Researcher: The target is a YopX protein domain-containing protein from Flavobacterium.

Target sequence: MKYKDELVFIDNETGEKLIFNFNTWIEVIKGIIVKYTNKDSLEAEDLIMKRNFLMPETYNQVIFYSHDTEYHWAMLLVYGDNYWLNGINSDEPIDYLEWDQEYRKVNSLKEESFEFV

Starting nanobody, numbered sequentially: QVQLQESGGGLVQAGGSLRLTCALSERAISGYVVGWFRQPPGKEREFVASLRWRTGKAHYTDSVKGRFTISRDNAENTLYLQMNSLKTEDTAVYYCAATRWQLGIRASDYDYWGQGTQVTVSS

Backbone model:
Amino acid sequence: MKYKDELVFIDNETGEKLIFNFNTWIEVIKGIIVKYTNKDSLEAEDLIMKRNFLMPETYNQVIFYSHDTEYHWAMLLVYGDNYWLNGINSDEPIDYLEWDQEYRKVNSLKEESFEFV
Amino acid sequence: QVQLQESGGGLVQAGGSLRLTCALSERAISGYVVGWFRQPPGKEREFVASLRWRTGKAHYTDSVKGRFTISRDNAENTLYLQMNSLKTEDTAVYYCAATRWQLGIRASDYDYWGQGTQVTVSS
Repeated sequence: MKYKDELVFIDNETGEKLIFNFNTWIEVIKGIIVKYTNKDSLEAEDLIMKRNFLMPETYNQVIFYSHDTEYHWAMLLVYGDNYWLNGINSDEPIDYLEWDQEYRKVNSLKEESFEFV
Repeated sequence: QVQLQESGGGLVQAGGSLRLTCALSERAISGYVVGWFRQPPGKEREFVASLRWRTGKAHYTDSVKGRFTISRDNAENTLYLQMNSLKTEDTAVYYCAATRWQLGIRASDYDYWGQGTQVTVSS
């Protein structure tokens, strides 16, 4: 895959060091689309490709991806902007925490998409 | 959407301990980062600690590491800040806050705020 985990960034103002697990983040978004929408794996991949998430080069670019949950990003890809105004619930499903934990484990993904070191 | 209410502040002698509590609304909080900020007298609000609700993983400002512990009780929908070895410079109004941003250390990153609870550490 062209997405990578363990990308390291430093906020030059604070010295804060963060790790962005970009591949994990993308794979979790893909898994959400397949689990919680009517899209299959190929359709989910196509939506992600069309969105064209660039590999971040700066701390601020990682911050931009962190502005919403993986669930919210997934719903945006499938249903578009303001989807919650059109009857699609923006709250994570009741089973989401259990699904997320299992999905990451089964697919050997990182426990966190975003971490401070 | 998320409502927050702090409690547990008070007056304590230096070296003492306090436990702050923040009750959160029942709406889906699992995707949120929650945290504690404080506003010392005459200063801007500053980051203390944050916690990713989904995993319980915490992050702390350097001045509180080893002394403060942020935690949550998922069943009670409650955030805690255990403050040990308190110093006079810890005197501030403490606020709990929540955001959907997955990295939250600036006050501007947070969307929902409590009303604050006063902590006063005497020498």

Modeller: All structures and binding effects here are computed predictions, with no experimental measurement behind them.

Researcher: In the binder, K57 pairs with target E115 and touches E112, R100 pairs with D68, and I105 rests on E16 and F116. Describe how predicted affinity responds to K57→L/R100→G/I105→Y.

Modeller: It falls relative to the starting design, our reference. The variant cannot be placed reliably on the target. Losing two salt bridges may contribute.

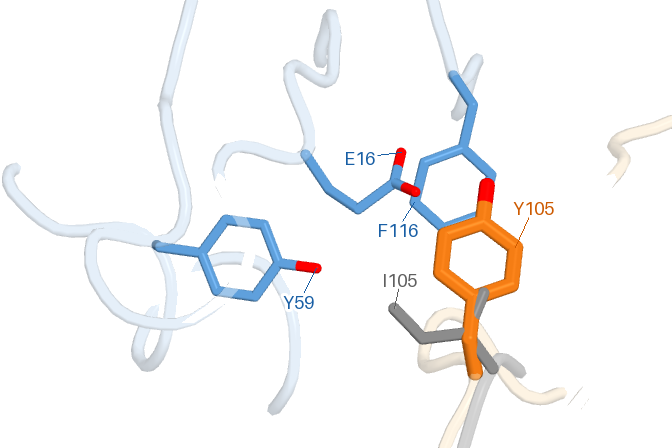
I105→Y overlaid on the reference pose near target E16, Y59 and F116, with the old side chain gray, the new one orange and target residues blue. Throughout, dashed lines are the polar contacts of just the one model drawn; the text counts only contacts that most of the models share.

Researcher: Binder R54 pairs with target D100 and E112, T55 hydrogen-bonds to E112, and L103 sits among L18, I63, S66, F114 and F116. What does R54→N/T55→H/L103→Y do to affinity?

Modeller: It reduces predicted affinity, and the pose is uncertain. Asparagine lacks arginine's charge, and tyrosine may crowd the largely hydrophobic pocket.

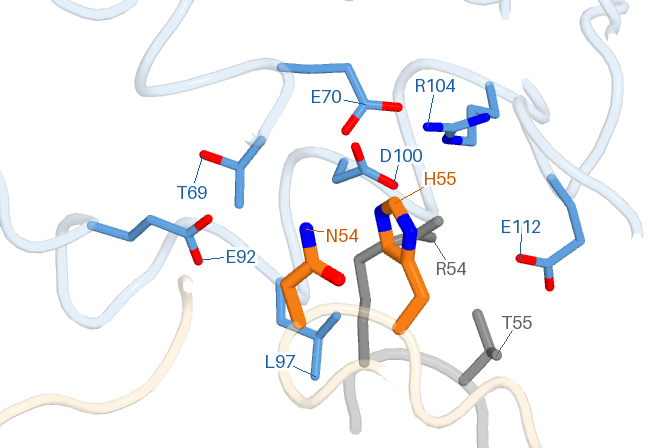
R54→N/T55→H near target L97, D100, R104 and E112.

Researcher: In CDR1, A28 has no stable contact, while G31 grazes target T69 and E92. Does A28→T/G31→S bind less or more avidly than the reference?

Modeller: About equally, by prediction, so the reference stays. T28 finds no steady partner. S31 lies against target T69 and hydrogen-bonds to E92, but those contacts bring no evident gain.

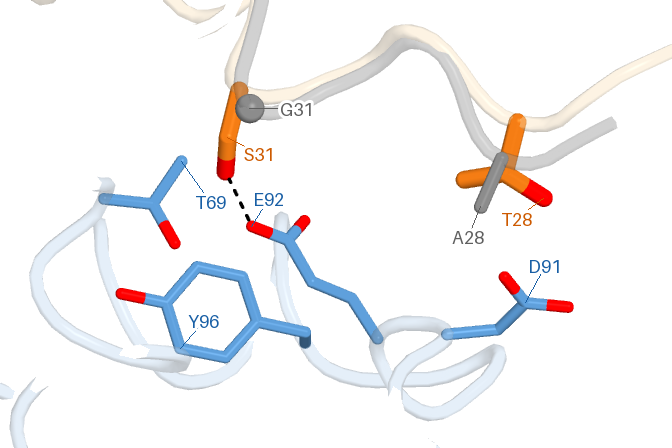
G31→S/A28→T near target T69, D91, E92 and Y96.

Researcher: In CDR3, R100 and R106 form salt bridges to target D68 and D11, respectively. Describe the effect of R100→Y/R106→Y.

Modeller: Predicted affinity falls, with no dependable pose. Neutral tyrosines probably cannot replace the attraction between arginines and carboxylates.

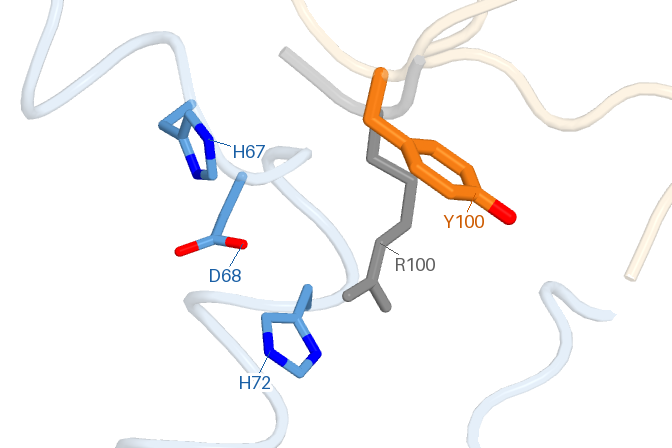
R100→Y near target H67, D68 and H72.

Researcher: Binder S30 hydrogen-bonds to target E92. What does changing it along with those arginines, as S30→N/R100→D/R106→N, do?

Modeller: It lowers computed affinity and leaves the contacts unresolved. Both positive charges go, and the new aspartate could repel target D68.

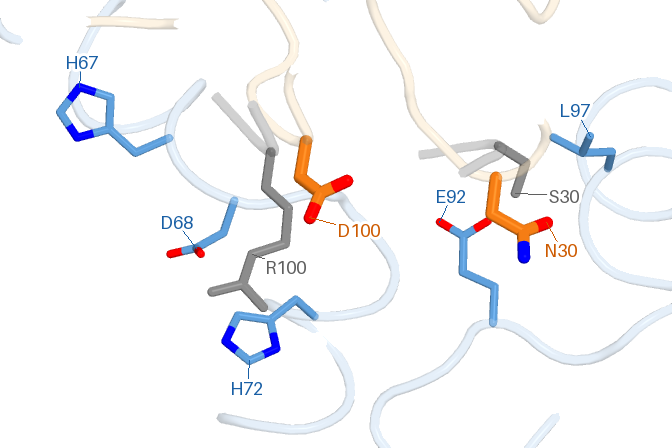
S30→N/R100→D near target D68, H72, E92 and L97.

Researcher: S30→D/I105→T replaces that same serine and the isoleucine resting on target E16 and F116. Is binding weaker or stronger?

Modeller: Weaker, as modelled, with no trustworthy placement. Aspartate may repel target E92, while the smaller threonine offers less surface to F116.

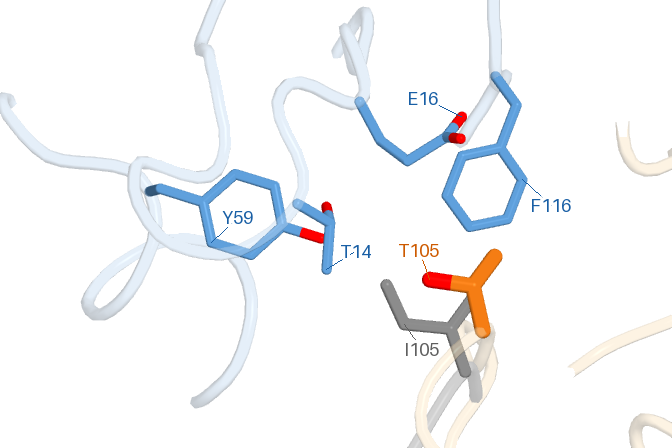
I105→T near target T14, E16, Y59 and F116.

Researcher: Binder W101 lies against target I63 and H67, G31 skims T69 and E92, and I105 touches E16 and F116. Describe the effect of G31→S/W101→N/I105→K.

Modeller: Predicted affinity rises sharply, and this variant becomes the reference. K105 forms salt bridges to target D11 and E16, hydrogen-bonds to Y59, and lies along Y59 and F116. S31 again engages T69 and E92, while N101 only brushes S66 and H67.

Lysine seems suited to this patch, with a hydrocarbon stem for the aromatic rings and a charged tip for the acids. However, the changes come together, so none earns sole credit.

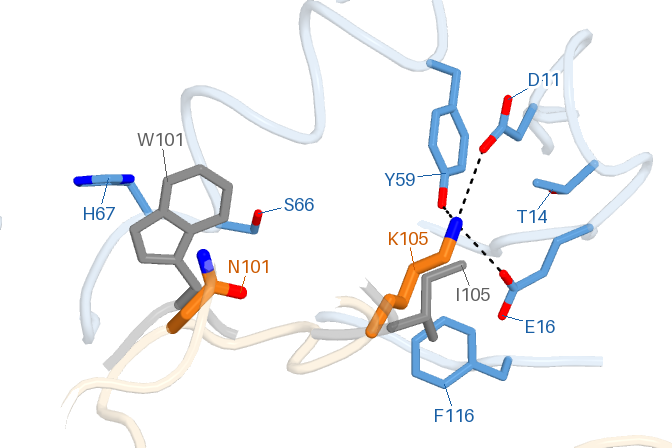
I105→K/W101→N near target D11, E16, Y59, H67 and F116.

Researcher: Binder S30 now touches target L97 as well as bonding to E92, and K57 leans on E112. What does S30→I/K57→S do to affinity?

Modeller: It raises predicted affinity, and both changes join the reference. I30 gives up the hydrogen bond but keeps contact with target L97, and S57 hydrogen-bonds to E112. A more hydrophobic partner for the leucine, the new bond, or both could be responsible.

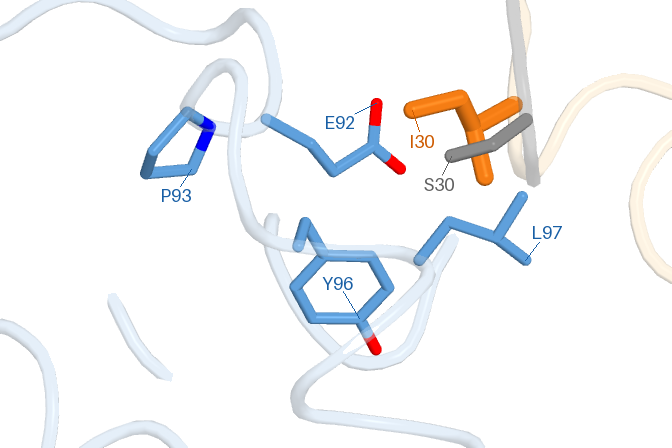
S30→I near target E92, P93, Y96 and L97.

Researcher: Binder I30 meets target L97, and K105 engages D11, E16, Y59 and F116. Does I30→S/K105→I bind less or more avidly?

Modeller: Far less avidly, by prediction. I105 touches the same residues but cannot form lysine's salt bridges or hydrogen bond. S30 scarcely reaches target E92, and binder S31 loses its hold on T69 and E92. A few contacts appear elsewhere, including a bond from binder N101 to target S66. Filling the space at 105 may be insufficient without charge, though position 30 could share the blame.

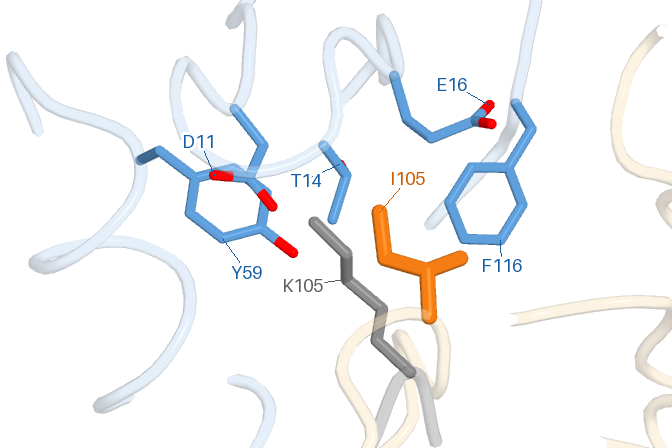
K105→I near target D11, E16, Y59 and F116.

Researcher: Binder R54 pairs with target D100 and bonds to the E111 backbone. H59 bonds to E16 and touches F116, while R100 pairs with D68, touches T69 and bonds to H72. Describe the effect of R54→Y/H59→K/R100→Y.

Modeller: Predicted affinity falls steeply, and no reliable pose emerges. Removing both arginines from their acidic partners is a plausible cause, but the part played by K59 is unknown.

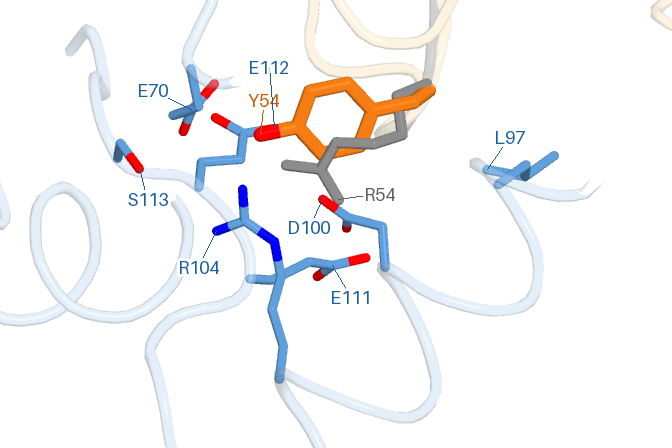
R54→Y overlaid on the reference pose near target L97, D100, R104 and E111.

Researcher: Binder S57 hydrogen-bonds to target E112, and R100 holds D68, T69 and H72. What does S57→Y/R100→W do?

Modeller: It greatly reduces expected affinity. Y57 rests on target E112 and E115 and bonds to the F116 backbone, but W100 makes only glancing contacts around D68. Binder K105 also loses its bond to target Y59. Aromatic bulk apparently fails to make up for the lost polar interactions.

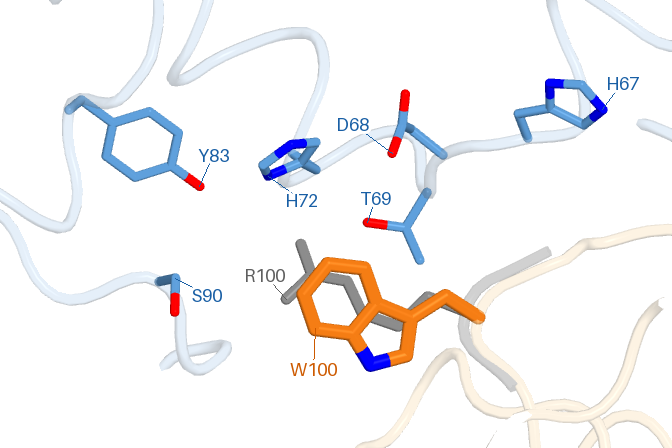
R100→W near target H67, D68, T69 and H72.

Researcher: Binder A28 now touches target D91, Y32 has no steady partner, and R52 pairs with E112 and bonds to the F114 backbone. Does A28→G/Y32→S/R52→Y bind less or more avidly?

Modeller: Much less avidly, as computed, and its placement is uncertain. Losing the R52 interactions is a likely cost, although the smaller CDR1 residues might also loosen their loop.

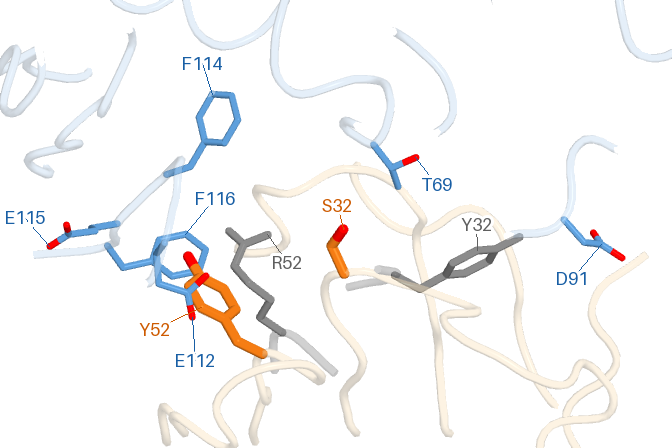
R52→Y/Y32→S near target T69, D91, E112 and F114.

Researcher: Binder I30 contacts target L97, S31 contacts T69 and E92, and R100 engages D68, T69 and H72. Describe the effect of I30→P/S31→T/R100→K.

Modeller: Predicted affinity drops sharply. P30 and T31 preserve those CDR1 contacts, and T31 adds target Y96. K100, however, makes neither the salt bridge nor the hydrogen bond. This suggests that arginine's reach and broad bonding group matter beyond its charge, though proline could also strain CDR1.

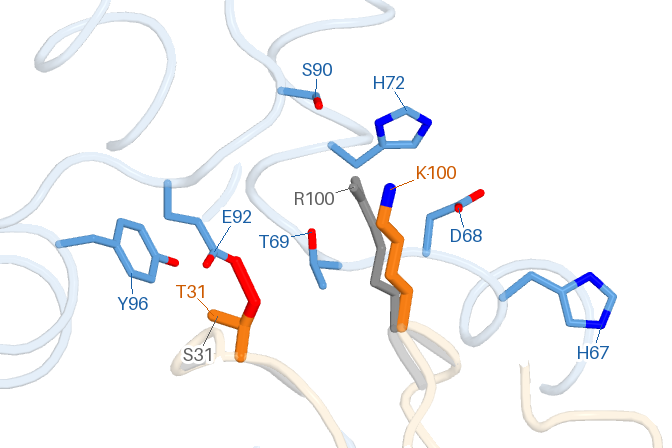
R100→K/S31→T near target D68, T69, H72, E92 and Y96.

Researcher: With binder S31 bonded to target E92 and R100 paired with D68, what does S31→D/R100→K do?

Modeller: It cuts modelled affinity severely, leaving no credible pose. Aspartate would put negative charge beside target E92, and lysine may again substitute poorly for arginine.

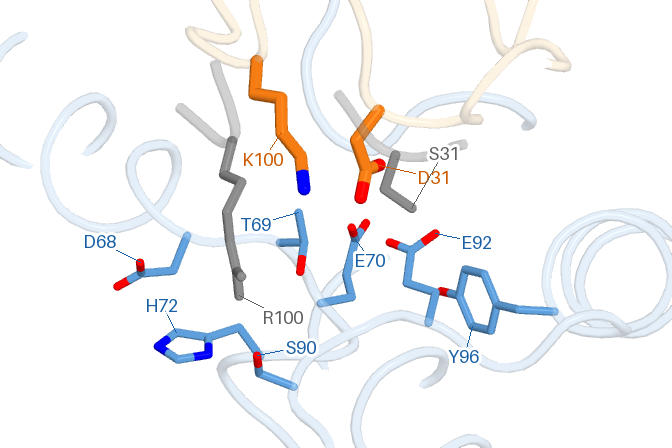
R100→K/S31→D near target D68, T69, H72 and E92.

Researcher: I30→P/S31→T/R100→N alters the binder's partners for target L97, E92 and D68. Is binding weaker or stronger than in the reference?

Modeller: It is predicted to be far weaker, and the new contacts cannot be assigned. Short, neutral asparagine is unlikely to reproduce arginine's link between target D68 and H72, but the CDR1 changes may also contribute.

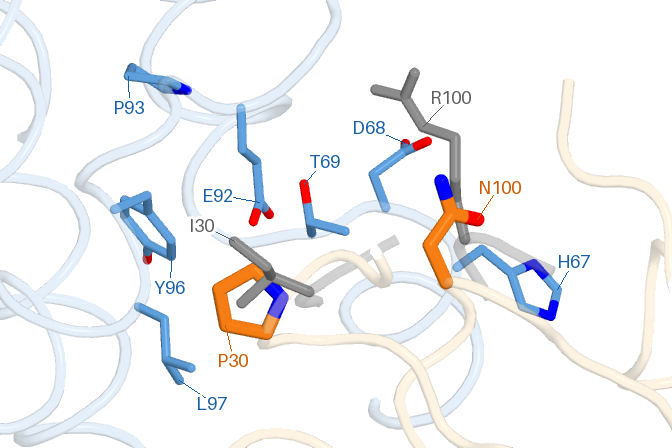
R100→N/I30→P near target D68, T69, E92 and L97.

Researcher: Binder R54 lies along target L97 and R104 while pairing with D100, and binder R100 pairs with D68. Describe the effect of R54→Y/R100→L.

Modeller: Predicted affinity falls a long way, without a settled pose. Any relief of repulsion from target R104 seems outweighed by losing both salt bridges.

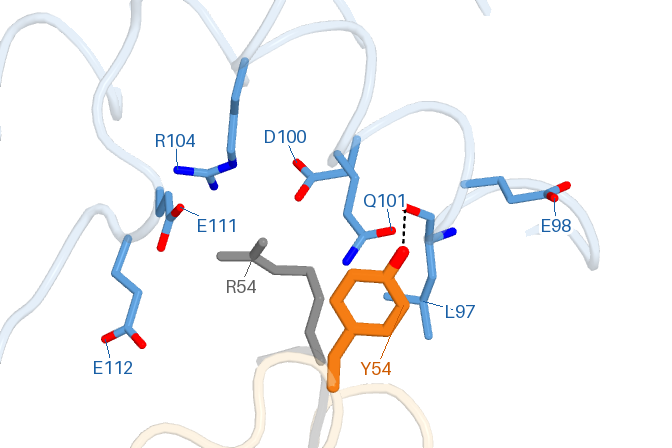
R54→Y near target L97, D100, R104 and E112.

Researcher: Which design comes out best overall?

Modeller: The strongest predicted binder is the reference carrying S30→I/G31→S/K57→S/W101→N/I105→K. It ranks far above the start and has a confidently modelled interface.

Its sequence: QVQLQESGGGLVQAGGSLRLTCALSERAIISYVVGWFRQPPGKEREFVASLRWRTGSAHYTDSVKGRFTISRDNAENTLYLQMNSLKTEDTAVYYCAATRNQLGKRASDYDYWGQGTQVTVSS

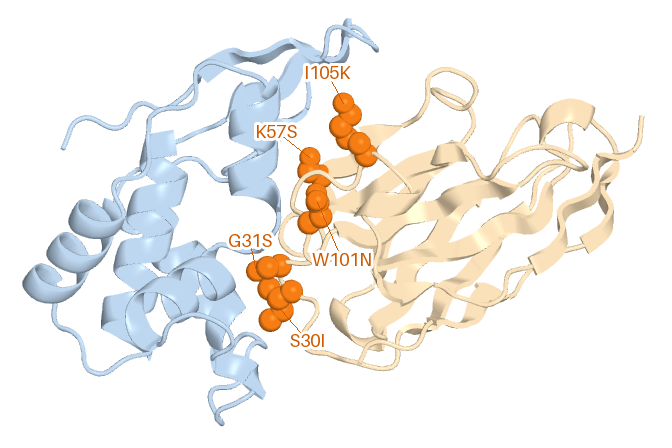
The final complex, with the target pale blue, the binder pale orange and side chains that differ from the start as orange spheres.

Researcher: What does this target want from a binder?

Modeller: The predictions favor positive side chains reaching the target's acids, around a hydrophobic contact. In CDR3, that means lysine at 105 for target D11, E16 and Y59, and arginine at 100 for D68 and H72. Between them, binder Q102 makes a backbone hydrogen bond to target S66, and L103 nestles among L18, I63, F114 and F116. Tryptophan at 101 appears dispensable in this setting.

In CDR2, they favor keeping R52 for target E112 and R54 for D100, with small hydroxyl residues at 55 and 57 bonding to E112, and H59 bonding to E16. In CDR1, they favor isoleucine at 30 against target L97 and serine at 31 bonding to E92.

They argue against acidic residues near target E92 or D68, and against replacing the arginines at 52, 54 and 100. Every variant lacking R100 is predicted to bind more weakly, even with lysine there. Because each variant combines changes, these preferences for individual positions remain inferences.